Client: Which surface does this nanobody cover? Its target is an outer membrane efflux family protein.

Target: MDQAQCSIGANQMNYSILAETELNQKISLFQKAVEAYVLNRTLENSMALAKAKAELAAFVLRGV

Starting nanobody: EVQLVESGGGLVQPGRSLTLSCAASGFTVSSYPMGWYRQAPGKQRELVAAIIRGFTLYADSVKGRFTISRDNAKNSIYLQMNSLRPEDTALYYCAARRLRSRGHYWGQGTQVTVSS

Folding the sequences together gives this model.
Amino acid sequence: MDQAQCSIGANQMNYSILAETELNQKISLFQKAVEAYVLNRTLENSMALAKAKAELAAFVLRGV
Amino acid sequence: EVQLVESGGGLVQPGRSLTLSCAASGFTVSSYPMGWYRQAPGKQRELVAAIIRGFTLYADSVKGRFTISRDNAKNSIYLQMNSLRPEDTALYYCAARRLRSRGHYWGQGTQVTVSS
């Protein structure tokens, strides 16, 4: 299993692994952005939080 | 067999509250991103609220008024909808984001109508 979406059979297994990994990465990014914003409510931190939230929401919506 | 069954929709006056329920079978609700979506006539289906492990997300239009929750013992998710507005009128769907393939599992939908 070398690359995401390299073949139909490998693609289904890679999709499952990559989807779970992508979910974990999006959650981690969102958690870090929330923590940063809570500690320091700058415009930069607000924008990073909005972006992280939008990316997690887009992951949830994908395939609708 | 995966199944999602929504209930709790109805006709309510503006400013009132409703609780939607979604009972799941064939999978464990805590293992998947779960969400509530809505579709009004002539509009695209939109995400209203999602619960992902211990985190919740809300559309800006419902933040502060709606609360998503999960009861693992009943294998269910809920949407508490407070301060309802006519703009909240829609068919509300429960969904699970699939992780082993593309797409979602969907319920049949439950209608919420907010009108004087």

Consultant: It covers a largely hydrophobic helical face, including target L23, I27, F59, V60 and L61, and the tail from R62 to V64. All structures and binding outcomes here are computed rather than measured. Numbering is sequential along each chain, not an antibody scheme.

Client: The starting design is our baseline. What about H104W? This CDR3 histidine touches target L61 and V64 and hydrogen-bonds to the V60 backbone.

Consultant: Predicted binding is weaker. No reliable pose emerges, though the larger ring may fit poorly in these surroundings.

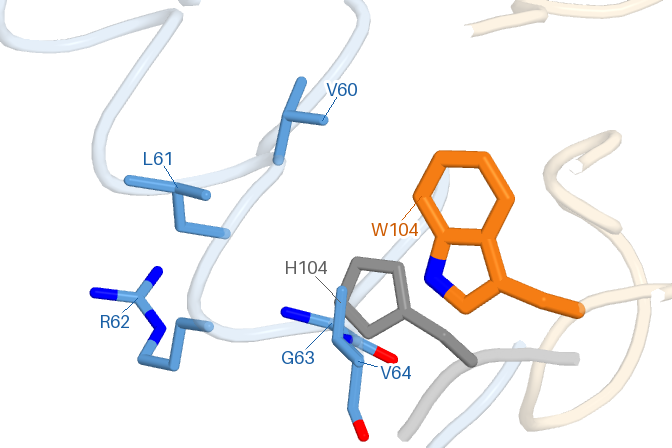
H104W beside target V60 to V64, with the old side chain gray, the new one orange and target residues blue. Here and below, any dashes link polar atoms that lie close in one sampled model; a bond that most other predictions lack is treated as absent in the text.

Client: And H104I with L57P, replacing that histidine and the CDR2 leucine against target K53, L56 and A57?

Consultant: This candidate has much weaker predicted binding and no dependable pose. Proline may distort the backbone, and isoleucine's side chain cannot hydrogen-bond, but their effects cannot be separated.

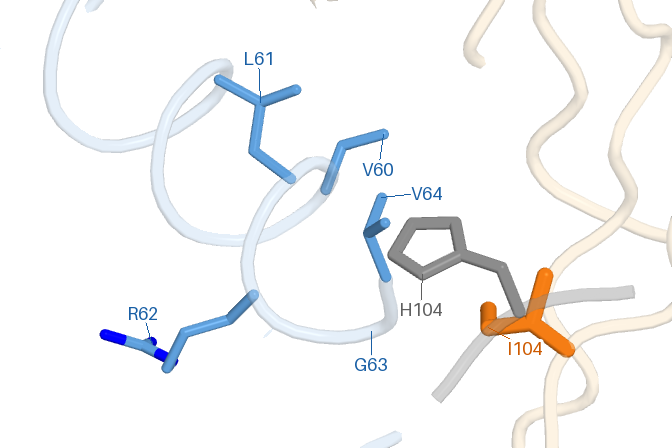
H104I beside target V60 to V64.

Client: Suppose H104W, at the target's tail, accompanies P33V, whose CDR1 proline touches target L23?

Consultant: Predicted binding is stronger, and the pair becomes the baseline. V33 meets target V60, while W104 lies against L61, G63 and V64 and hydrogen-bonds to the R62 backbone. Since H104W alone is unfavorable, V33 may shift the fit to accommodate tryptophan. Neighboring contacts change too: binder Y37 gains target V64, while binder I52 loses target L56 and V60.

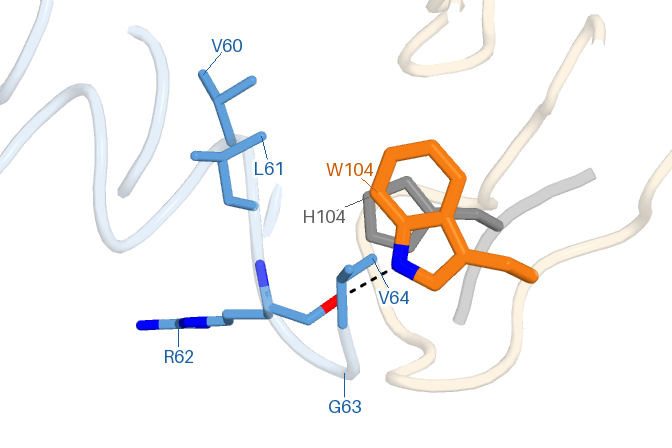
H104W with target V60 to V64.

Client: L99 in CDR3 now rests against target E20, L23 and F59. What does L99W do?

Consultant: It makes predicted binding much weaker. The placement is uncertain, but the indole may be too bulky for this spot between helices.

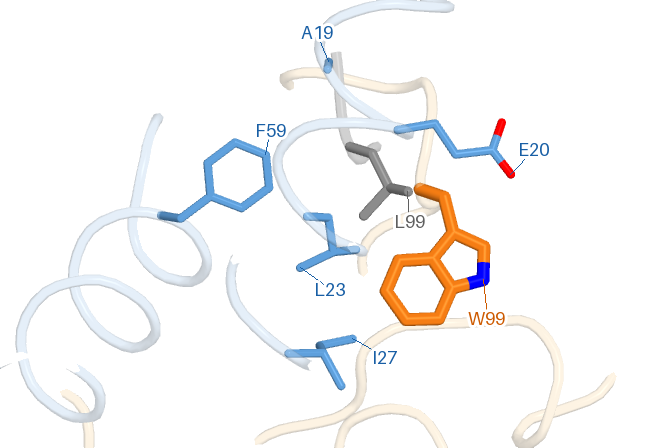
L99W near target E20, L23 and F59.

Client: How about V33F, at the valine touching target V60?

Consultant: Much weaker binding is predicted, without a trustworthy pose. A space that suits valine probably cannot take a phenyl ring.

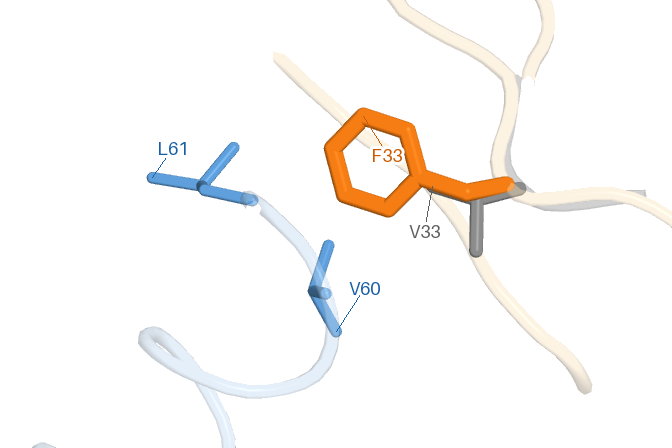
V33F overlaid on the baseline pose, near target V60 and L61.

Client: And L99F, where leucine meets target E20, L23 and F59?

Consultant: Predicted binding is far weaker, with no clear pose. Phenylalanine is hydrophobic too, so its size or flatness may be the difficulty.

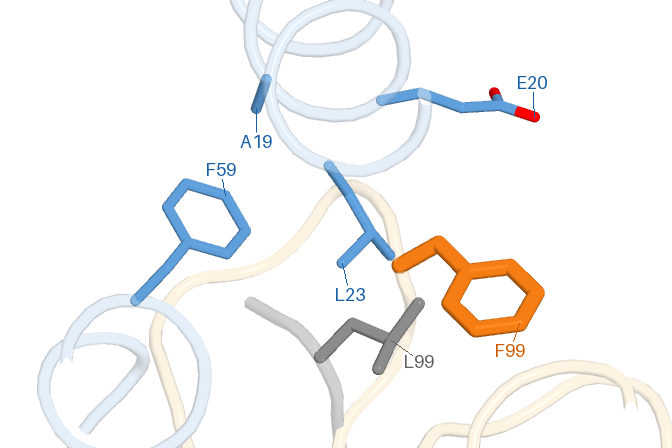
L99F among target A19, E20, L23 and F59.

Client: What if that leucine's replacement is L99T, together with R102L? Binder R102 touches target G63 and the similarly charged R62.

Consultant: The pair gives much weaker predicted binding and cannot be placed reliably. Any relief of charge repulsion may be outweighed by lost packing at either position.

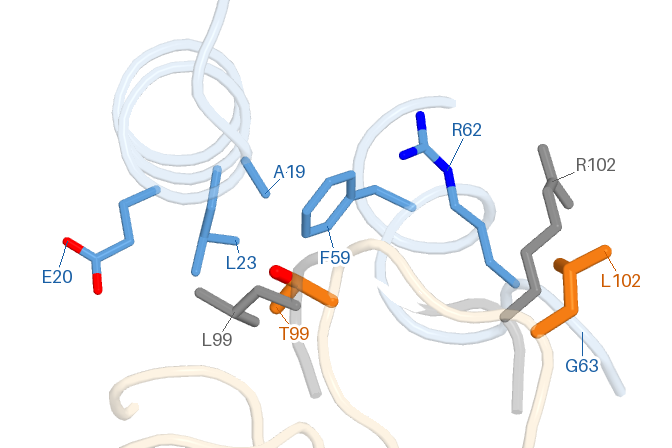
L99T and R102L overlaid on the baseline pose, near target L23, F59 and R62.

Client: Binder L57 now touches target A57 and L61. How does L57H fare?

Consultant: Predicted binding weakens. Histidine keeps both contacts, but its polar ring probably suits these nonpolar partners less well. Elsewhere, binder I52 regains target V60, while binder Y37 and R102 lose target V64 and R62, respectively.

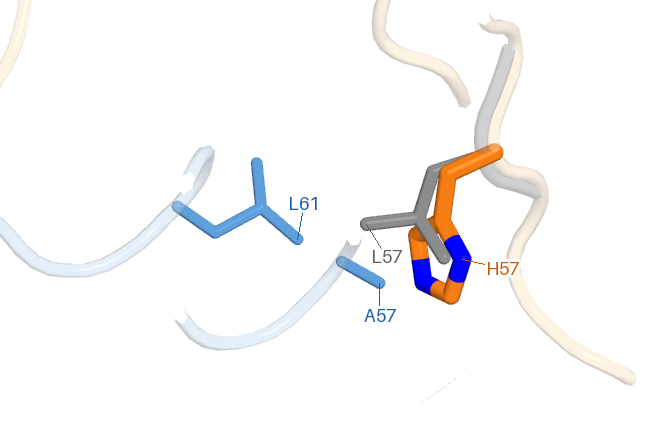
L57H by target A57 and L61, with the old binder overlaid on the new pose.

Client: Take L57A at that leucine, plus R97I. In CDR3, R97 hydrogen-bonds to the backbone of target F59, V60 and R62.

Consultant: Binding is predicted to be much weaker, and the pose is unresolved. Alanine offers less packing surface and isoleucine lacks arginine's hydrogen-bond donors, so either could contribute.

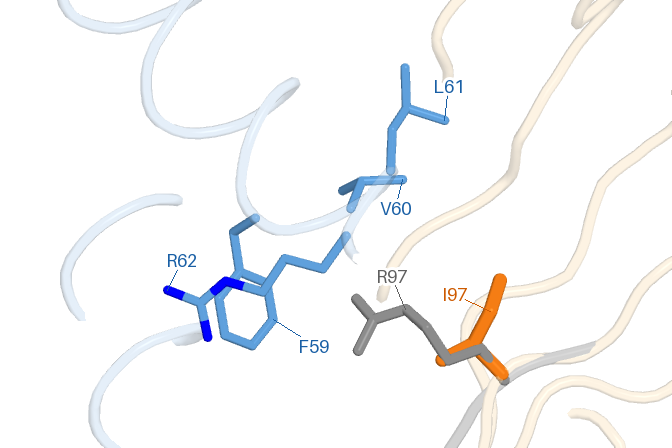
R97I overlaid on the baseline pose, beside target F59 to R62.

Client: What about L99N, at the leucine against target E20, L23 and F59?

Consultant: Predicted binding becomes far weaker, with no convincing pose. Asparagine is near leucine in size, which suggests that polarity is unwelcome beside target L23 and F59.

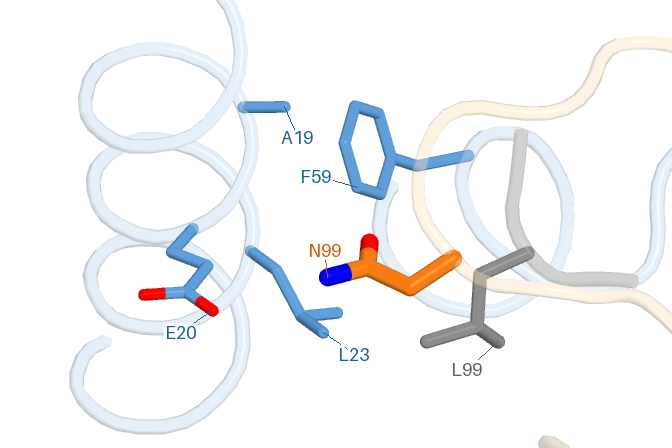
L99N among target A19, E20, L23 and F59.

Client: And R97K, at the arginine bonded to the target's backbone?

Consultant: The result is much weaker predicted binding, with uncertain placement. Positive charge alone seems insufficient: arginine's broad guanidinium can bridge several carbonyls at a helix end, which lysine probably cannot match.

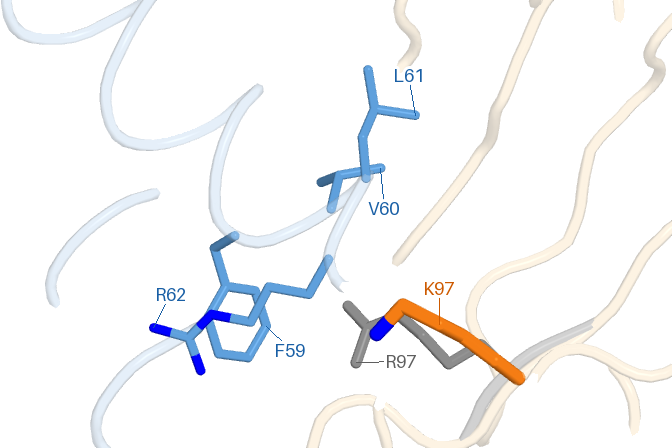
R97K overlaid on the baseline pose, beside target F59 to R62.

Client: W104 covers target L61, G63 and V64 and bonds to the R62 backbone. What happens with W104H?

Consultant: Predicted binding is much weaker, and no pose is credible. This candidate carries P33V alone, so the earlier gain appears to need valine and tryptophan together.

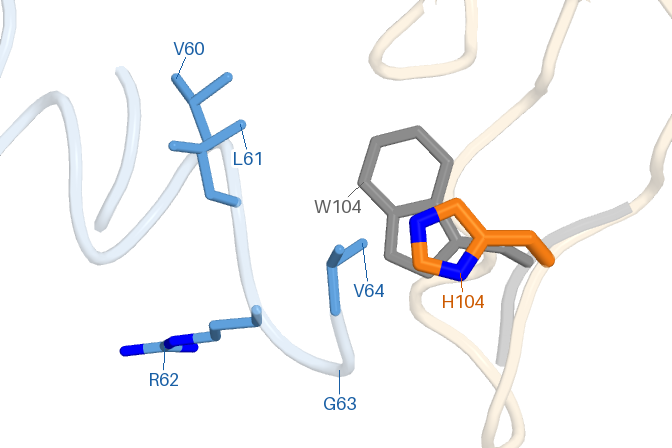
W104H overlaid on the baseline pose, beside target V60 to V64.

Client: In CDR2, R53 touches target L23 and hydrogen-bonds to N24. What of R53A?

Consultant: Far weaker binding is expected. There is no dependable structure, but a methyl group presumably cannot replace arginine's reach or hydrogen bond.

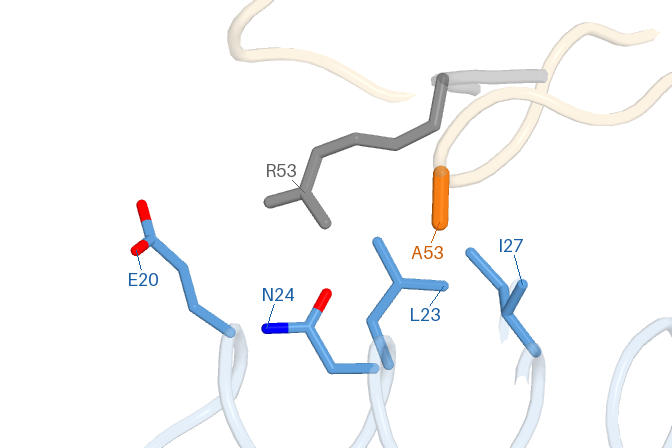
R53A overlaid on the baseline pose, near target E20, L23, N24 and I27.

Client: Its neighbor I52 also touches target L23. How does I52V compare?

Consultant: Predicted binding strengthens, so I52V joins the baseline. Valine, one carbon smaller, still touches target L23, and the contacts do not explain the gain.

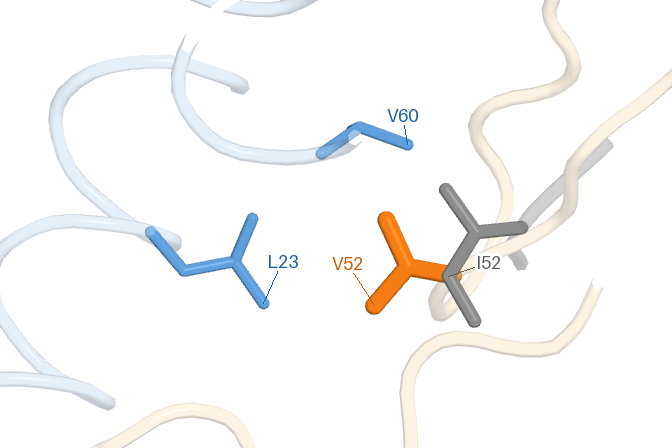
I52V near target L23 and V60.

Client: And L99V, where leucine lies against target E20, L23 and F59?

Consultant: That candidate has weaker predicted binding. Valine keeps target L23 and F59 but trades E20 for A19. Its aliphatic character may preserve the pose, while its shorter reach fills the site less well.

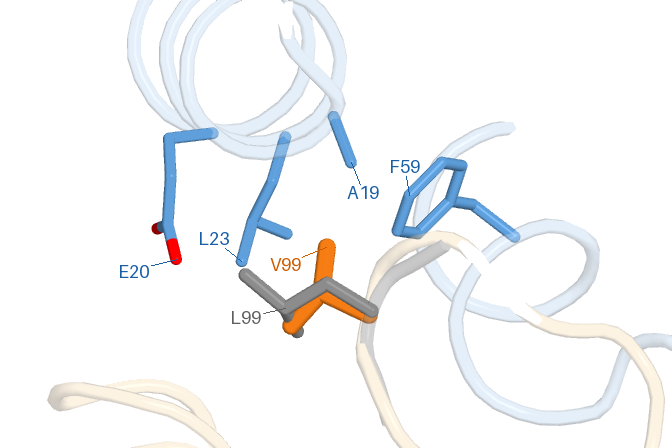
L99V among target A19, E20, L23 and F59.

Client: R100 in CDR3 touches target Y15 and S16, hydrogen-bonding to the serine. What does R100A do?

Consultant: It gives stronger predicted binding and enters the baseline. Alanine keeps only the target Y15 contact, so the contacts alone offer no explanation. Perhaps holding a long, charged side chain in place costs more than its hydrogen bond returns.

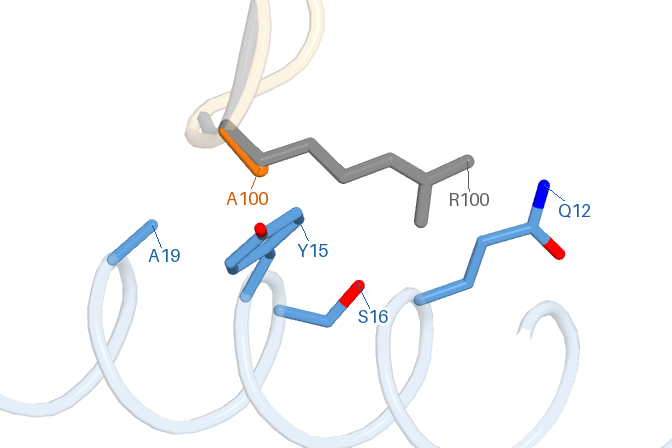
R100A near target Q12, Y15, S16 and A19.

Client: What about L57A with R102S? The leucine touches target A57 and L61, and the arginine touches target R62 and G63.

Consultant: Together they make predicted binding much weaker. The alanine has no lasting target contact, and the serine only grazes R62 and G63. Binder V52 gains target V60, while binder F55 loses target F30. Reduced packing is a likely cause, though neither replacement is isolated.

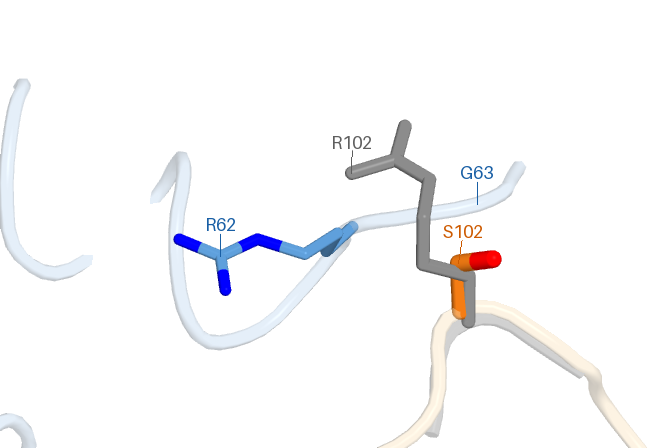
R102S beside target R62 and G63.

Client: Which design comes out best overall?

Consultant: The one carrying P33V, I52V, R100A and H104W. Its predicted binding is much stronger than the starting nanobody's, with moderate confidence in the modelled interface.

Final nanobody: EVQLVESGGGLVQPGRSLTLSCAASGFTVSSYVMGWYRQAPGKQRELVAAIVRGFTLYADSVKGRFTISRDNAKNSIYLQMNSLRPEDTALYYCAARRLASRGWYWGQGTQVTVSS

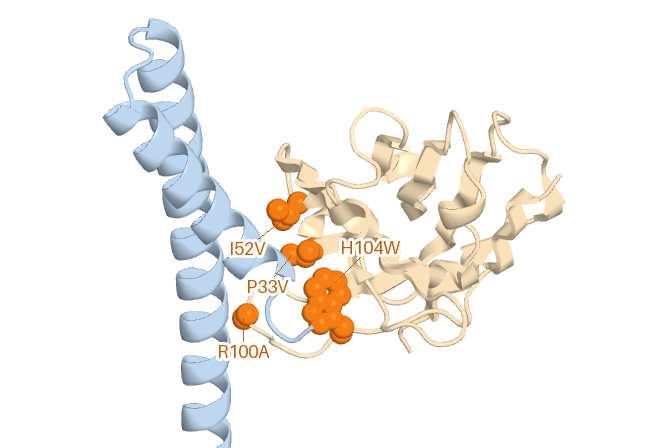
The final complex, with the target pale blue, the binder pale orange and side chains that differ from the start as orange spheres.

Client: What does this target want from a binder?

Consultant: The predictions favor closely fitted aliphatic side chains on its helical face: binder V33 on target V60, V52 on L23, L57 on A57 and L61, and L99 on L23 and F59. Toward the tail, they favor binder R97 bonding to the target's backbone, and W104 provided V33 accompanies it. They also favor binder R53, which in the final model hydrogen-bonds to target N24 and forms a salt bridge with E20, and a small alanine at binder position 100 against target Y15.

They argue against aromatic, polar or shorter replacements for binder L99, phenylalanine at 33, histidine at 57, and giving up the arginines at 53 and 97.